The target is a bacterial transcriptional regulator of the ArsR family.

Target sequence: METQDVVRALSALAHESRLTLFRLLVARGPSGMAAGDIAKAIGVGPTAMSFHLKELDRAGLLRSWRDGRYIRYAVQVEGVRALLTYLTEDCCGGHPELCGEGWQPDRNLECVCEGEERHD

Starting antibody Fv, with VH and VL each numbered sequentially: VH: QVQLQQSGPRLVRPSQTLSLTCAISGDSISNEDYVWSWIRQSPSRGLEWLGRTYGFGGTENDYAVSVKSRITVNPDTSRNQFTLQLNSVTPEDTALYYCARGDYYDGADTFDYWGQGTLVTVSS VL: QSALTQPASVSGSPGQSITISCTGTSSDVGNDPVYSWYQQHPDKAPKVLLYDDSERASGVSSRFSGSKSGNTASLTISGLQAEDQADYHCSSDLNIYTTVFGGGTKLTVL

This is the structural model for those sequences.
């Protein structure tokens, strides 16, 4: 993922409505939501919501498909992972403090910088 | 009542920039319920959607693939109008140009108000 | 070269019903796309007739109706009248970014 692509992705997320809808779609999972239902949930008109969805889709953070008469949107997992990998790829270079706990210097592991809590 | 009034030159030479203006009355270009489009019509190609601006959004507009490298649509909120700029025109760009208001639905606009049309001829 | 295919012309006599088709391929407009229809008289801008496949725009006669089966939309004009003589255009989306029109259909009232 090139730096220019990362700047575009971060710029697309730098908006209150786009952050809110993005997190809503993360919670909904791969089946996604229709644009109209997202607009109702966020409290934004359909045309403005479609603009926001396009900004995120154009940045590679969402994917879309036709479901009958509706367009559905879901998180583009590969795009999000590429963004997070770019932001955290240097954590495994010997300074994992930004990425959190769980680093194991005795093994050749990938850096795990995403905040997933474990409950045992 | 919503009205769209077009203006601009009717003759443009090849390789120059075609520039048209659409002035809006009875609505605001910043109305978040609508999008604003340019559409052209010729005998050989019929109606051809060229692009849209949101007026209320950023500078990211949507453009038809056939003109994407040459087109710019600019909203002007202070004058309540939007413009078409089409660079490097050829005689194939000769057409009747319309502006239109769209009731946007995920890429499939419904165009409820249209300008009067401007016939633009591209010729030496 | 339109992604939406319409017949070039149709004709009918006053009082008859006629149907105009509009078909897109799945590669261009996806499956089960959403269509709009426009009427255009000579020297006039197009006027929206139907949207969302079958919803009539404000002030449009109930003689105009729409239906869709898969990727083919149909505009039906019942009780054909002389003033229905015009060009008819369908539209849909190519993707979430772009809109496309069909090639248009000239209706002649005999």
């Amino acid at each position: 993922m090139e730096t220019q692509d990362v700047v575009r992705a971060l710029s697309a997320l730098a908006h209150e409505s786009r952050l809110t809808l993005f997190r809503l779609l993360v919670a909904r999972g791969p089946s996604g939501m229709a644009a109209g239902d997202i607009a109702k949930a966020i409290g934004v008109g359909p045309t403005a919501m479609s603009f926001h969805l396009k900004e995120l889709d154009r940045a590679g953070l969402l994917r879309s498909w036709r479901d009958g008469r509706y367009i559905r949107y879901a998180v583009q997992v590969e795009g999000v992972r590429a963004l997070l990998t770019y932001l955290t790829e240097d954590c495994c270079g010997g300074h994992p403090e930004l990425c959190g706990e769980g680093w194991q210097p005795d093994r050749n592991l990938e850096c795990v910088c995403e905040g997933e809590e474990r409950h045992d | 009542q919503v009205q769209l009034q077009q203006s601009g030159p009717r003759l443009v030479r090849p390789s120059q920039t075609l520039s048209l203006t659409c002035a809006i009355s009875g609505d605001s270009i910043s109305n978040e319920d609508y999008v604003w489009s340019w559409i052209r019509q010729s005998p050989s190609r019929g109606l051809e959607w060229l692009g849209r601006t949101y007026g209320f959004g950023g500078t990211e507009n949507d453009y038809a693939v056939s003109v994407k490298s040459r087109i710019t649509v600019n909203p002007d909120t202070s004058r309540n109008q939007f413009t078409l700029q089409l660079n490097s025109v050829t005689p194939e760009d000769t057409a009747l140009y319309y502006c239109a208001r769209g009731d946007y639905y995920d890429g499939a606009d419904t165009f409820d108000y249209w300008g009067q049309g401007t016939l633009v001829t591209v010729s030496s | 070269q339109s992604a939406l295919t319409q017949p070039a012309s149709v004709s009918g006599s006053p009082g008859q019903s006629i149907t105009i088709s509009c078909t897109g391929t799945s590669s261009d407009v996806g499956n089960d796309p959403v269509y709009s229809w426009y009427q255009q008289h000579p020297d006039k801008a197009p006027k929206v007739l139907l949207y969302d496949d079958s919803e009539r725009a404000s002030g449009v006669s109930s003689r105009f109706s729409g239906s869709k089966s898969g990727n083919t939309a149909s505009l039906t004009i019942s009780g054909l009248q002389a003033e229905d003589q015009a060009d008819y255009h369908c539209s849909s989306d190519l993707n979430i970014y772009t809109t496309v029109f069909g090639g248009g259909t000239k209706l002649t009232v005999l």

Every structure and binding outcome here is computed rather than measured.

With VL V34P introduced, the predicted affinity for the target rises. The CDR-L1 valine rests against target R69, whereas proline only grazes R66 and R69. The benefit may come from CDR-H3, where VH Y104, Y105 and D106 make new interactions with target T47, P46 and I71, although VH Y54 loses its hydrogen bond to target K54. The proline is kept.

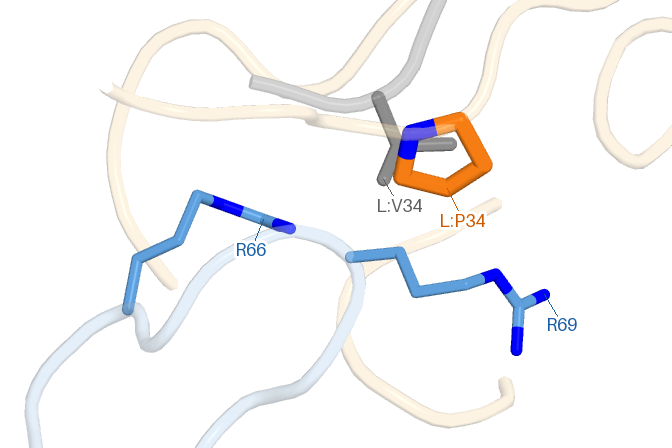
VL V34P near target R66 and R69, with the old side chain gray, the new one orange and target residues blue. Each close-up shows one of several predicted models, with close polar atoms joined by dashes; the discussion ignores those that don't recur across predictions.

It seems from the modelling that the VH Y104D candidate binds far more strongly than the best design so far. Like tyrosine, this CDR-H3 aspartate lies against target S50 and hydrogen bonds through its backbone to T47. It adds a backbone hydrogen bond to S50 and a salt bridge with K54, and VH Y54 regains its bond to that lysine. Charge pairing probably explains much of the gain, and the mutation carries forward.

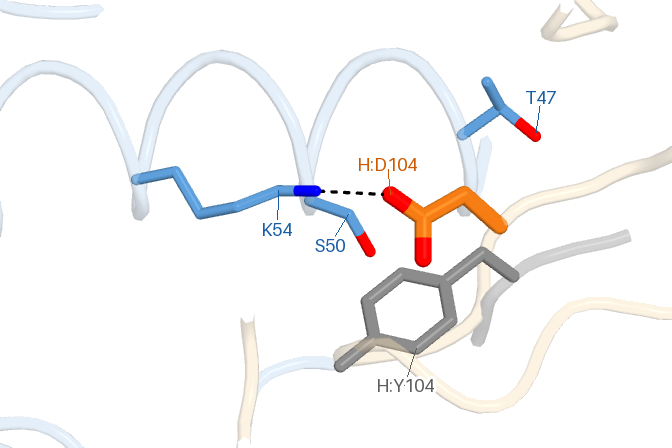
VH Y104D with target T47, S50 and K54.

VL N31D appears detrimental to predicted binding and is dropped. This CDR-L1 position trades a faint contact with target R66 for one with G68, forming no salt bridge. VH Y105 also leaves target P46, but these small changes give no clear explanation.

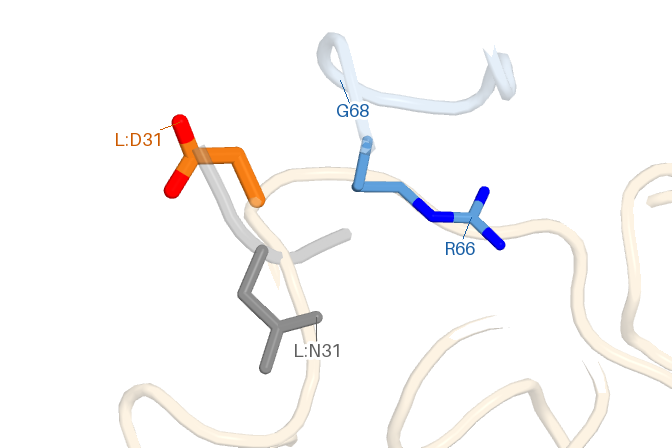
VL N31D beside target R66 and G68.

The modelled grip of the VH D106N candidate loosens. In CDR-H3, aspartate sits against target I71 and hydrogen bonds to Y73 and, through its backbone, S50. Asparagine replaces all of this with a backbone hydrogen bond to target R66. The side chains are similar in size, so the carboxylate itself may help position the loop. Aspartate stays.

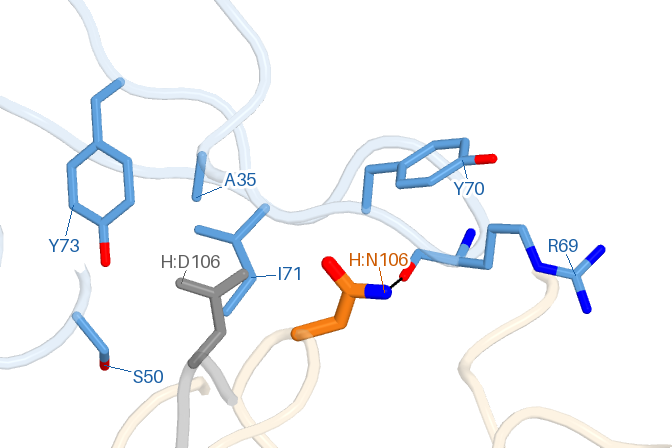
VH D106N among target A35, S50, R69, Y70, I71 and Y73.

Candidate VH D104R is predicted to be affinity-lowering. Arginine still contacts target T47 and S50, but the salt bridge to K54 disappears, as does the bond from VH Y54 to that lysine. Since both tyrosine and arginine do worse here, negative charge looks like the useful feature, and D104 is retained.

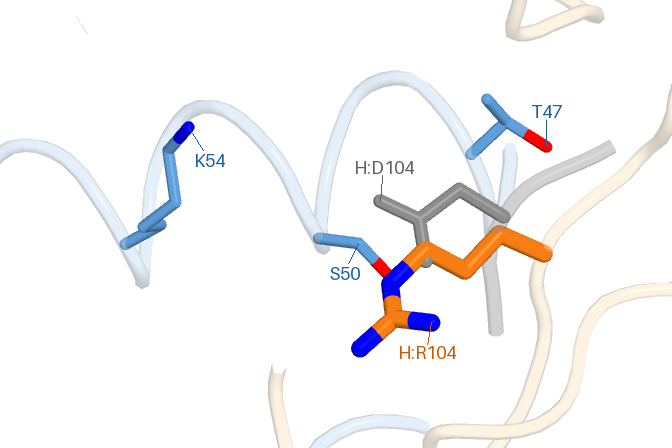
VH D104R with target T47, S50 and K54.

With VH E60S and VL P33R introduced together, computed affinity rises. In CDR-H2, glutamate's salt bridge to target R58 gives way to a serine hydrogen bond with E55, perhaps a more comfortable arrangement beside an acidic residue. In CDR-L1, proline hardly reaches target R66, while arginine lies along R66 and I71 and bonds to the backbone of R69, despite the nearby positive charge. Both mutations are kept, and neither can be credited alone.

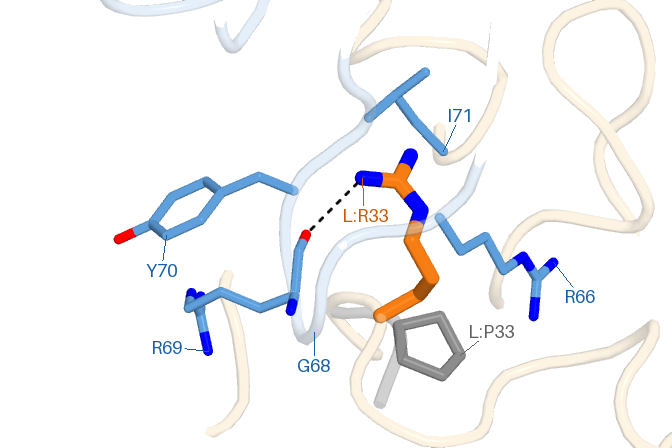
VL P33R alongside target R66, G68, R69, Y70 and I71.

The VL V29T candidate is expected to bind about as strongly as the best design so far. Valine and threonine have similar shapes, and both only brush target R66 from CDR-L1, so the added hydroxyl apparently finds nothing useful to do. Valine stays.

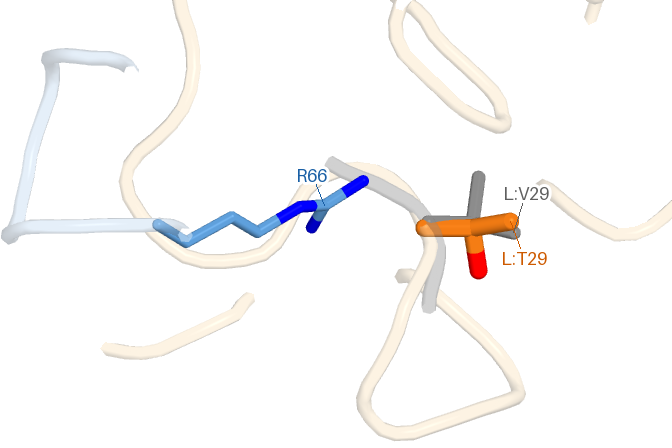
VL V29T near target R66.

Together, VH G57Q and VL Y97F appear detrimental to modelled binding. The CDR-H2 glutamine settles against target F51, which glycine scarcely reaches. In CDR-L3, phenylalanine preserves the packing against target K54 and R58 but loses the hydrogen bonds to D57 and the R58 backbone. The missing hydroxyl is a plausible cause, though it is not tested separately. Neither mutation is kept.

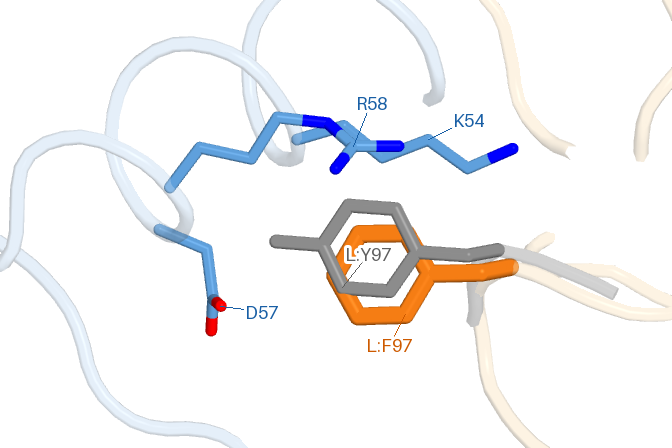
VL Y97F with target K54, D57 and R58.

The predicted grip of the candidate carrying VH R52Q and VL D32Q neither tightens nor loosens. The CDR-H2 change removes a positive charge near target K54, while VL Q32 stays against target G68 and adds a backbone-to-backbone bond with R69. Both sound helpful, but VH Y54 loses its packing against K54, so the effects may cancel. The pair is set aside.

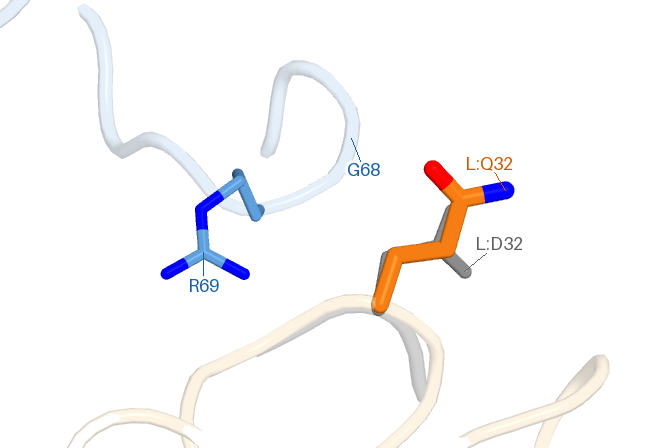
VL D32Q beside target G68 and R69.

Candidate VH V35L is computed to be affinity-preserving. The longer CDR-H1 side chain turns a marginal contact with target T47 into proper packing, while VH D106 stops packing against target Y73. The extra reach brings no evident net benefit, so valine remains.

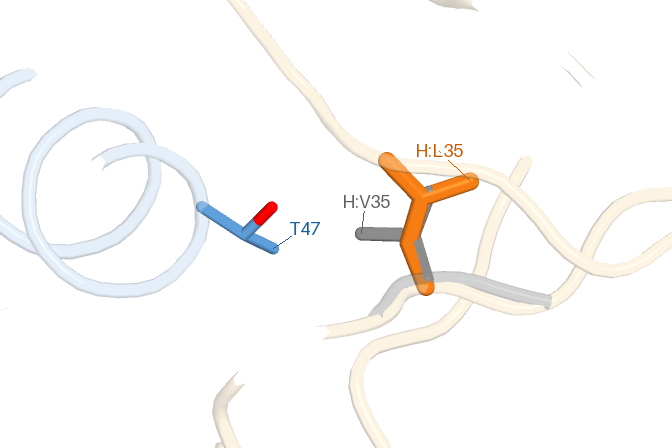
VH V35L next to target T47.

With VH R52V introduced, predicted affinity falls. Valine removes the like charge near target K54 but makes no stable target contact itself. VH D106 also loses its hold on target Y73, and VL I96 comes away from K54. Arginine may support the surrounding loops in a way a short side chain cannot, and it stays.

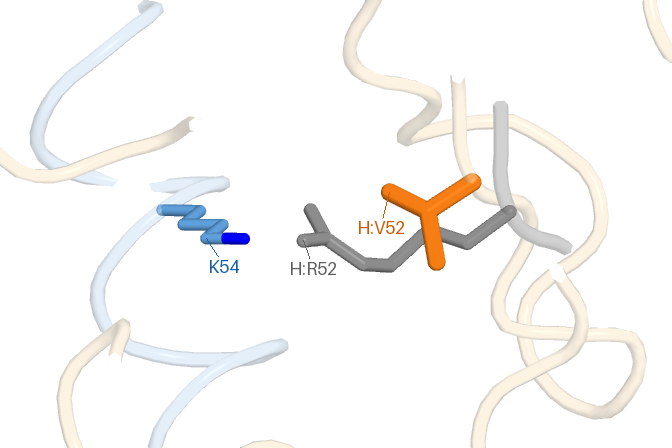
VH R52V near target K54.

It seems from the prediction that the candidate with VH D104W and VL D32Y binds far less strongly than the best design so far. Tryptophan spreads over target S50, F51 and K54 but forfeits the salt bridge, and VH Y54 again loses its bond to K54. VL Y32 rests on target G68 just as aspartate does. This fits the preference for an acid at VH 104, although the VL mutation may contribute. Both are discarded.

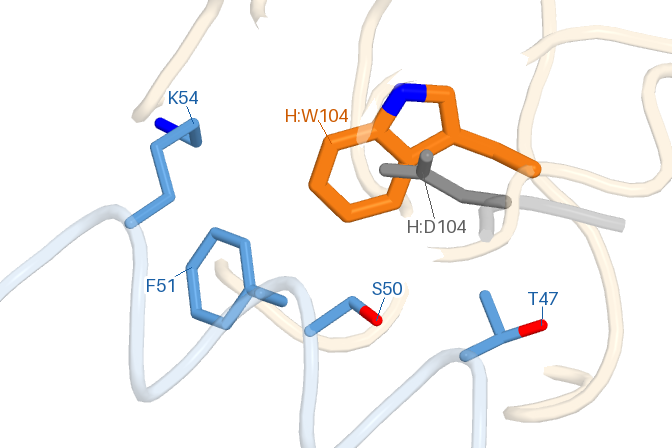
VH D104W with target T47, S50, F51 and K54.

VH R52I combined with VL N31G appears detrimental to computed binding. Isoleucine only skims target K54, and glycine, like asparagine, hardly meets target R66. Meanwhile VL I96 loses contact with target K54 and D57, and VL Y97 loses its bond to the R58 backbone. The resemblance to R52V suggests that branched hydrophobic residues suit VH 52 poorly, but the glycine could also matter. Neither carries forward.

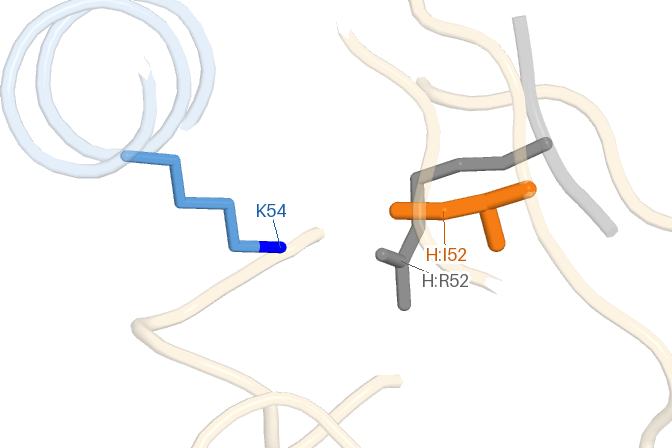
VH R52I near target K54.

The modelled grip of the candidate with VL S27F and VL I96N loosens sharply. Serine in CDR-L1 grazes target R66, and phenylalanine finds no lasting contact. In CDR-L3, isoleucine nestles among target K54, D57, I71 and Y73, whereas asparagine keeps only I71 and adds a hydrogen bond to S64. That bond may be poor compensation for the lost packing, though the two mutations cannot be separated. Both are dropped.

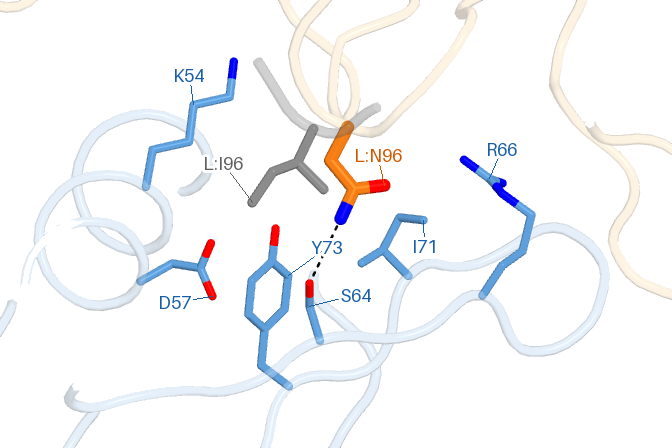
VL I96N among target K54, D57, S64, R66, I71 and Y73.

Candidate VH Y105I is predicted to be affinity-preserving. Either CDR-H3 side chain leans on target P46, which suggests that this contact does not require an aromatic ring. VH D104 and D106 shed some packing without an evident cost. Tyrosine is retained.

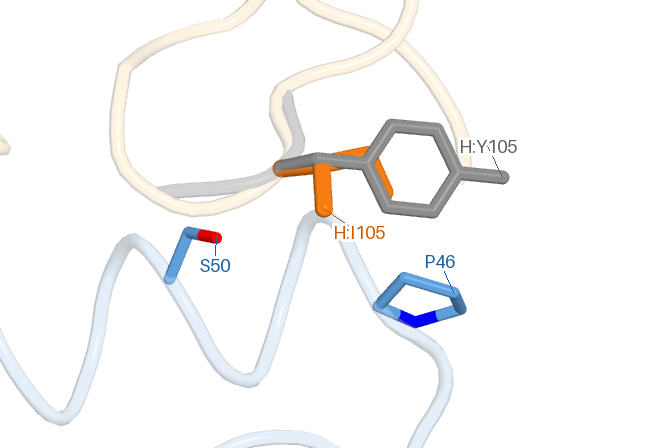
VH Y105I beside target P46 and S50.

The best design overall carries VH E60S and Y104D with VL P33R and V34P. It is predicted to bind far better than the starting Fv, and its interface is modelled with confidence.

Final sequences: VH: QVQLQQSGPRLVRPSQTLSLTCAISGDSISNEDYVWSWIRQSPSRGLEWLGRTYGFGGTSNDYAVSVKSRITVNPDTSRNQFTLQLNSVTPEDTALYYCARGDDYDGADTFDYWGQGTLVTVSS VL: QSALTQPASVSGSPGQSITISCTGTSSDVGNDRPYSWYQQHPDKAPKVLLYDDSERASGVSSRFSGSKSGNTASLTISGLQAEDQADYHCSSDLNIYTTVFGGGTKLTVL

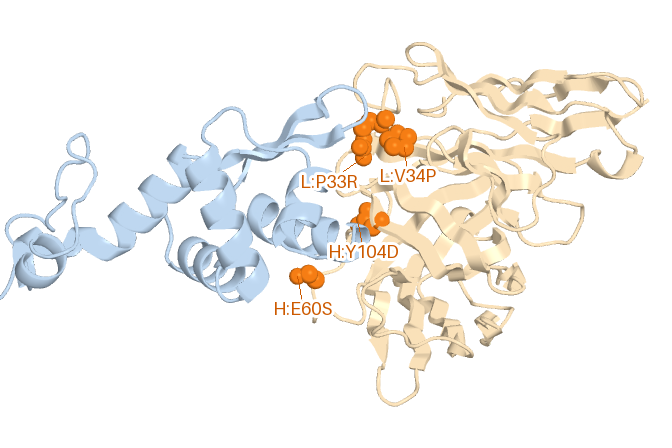
The whole final complex, with the target pale blue, the binder pale orange and side chains that differ from the start as orange spheres.

For this target, the predictions favor a binder organized around the helix bearing T47, S50, K54 and R58. The clearest preference is aspartate at VH 104, which joins VH D62 and Y54 in holding target K54. Aspartate is also favored at VH 106, against target I71 and Y73. Evidence from paired mutations supports a hydrophobic side chain at VL 96 and a tyrosine at VL 97, able to bond to target D57 and R58.

Toward the target's R66 to I71 stretch, the predictions favor proline at VL 34 and a long-reaching arginine at VL 33, the latter tested only together with serine at VH 60. Acidic VL D52, D53 and D93 pair with the target arginines there.

The models argue against a positive or bulky aromatic residue at VH 104, an amide at VH 106, an acid at VL 31, and a branched hydrophobic residue at VH 52, even though that removes an apparent charge clash. The substitutions tried at VL 29, VH 35 and VH 105 leave predicted binding about where it is.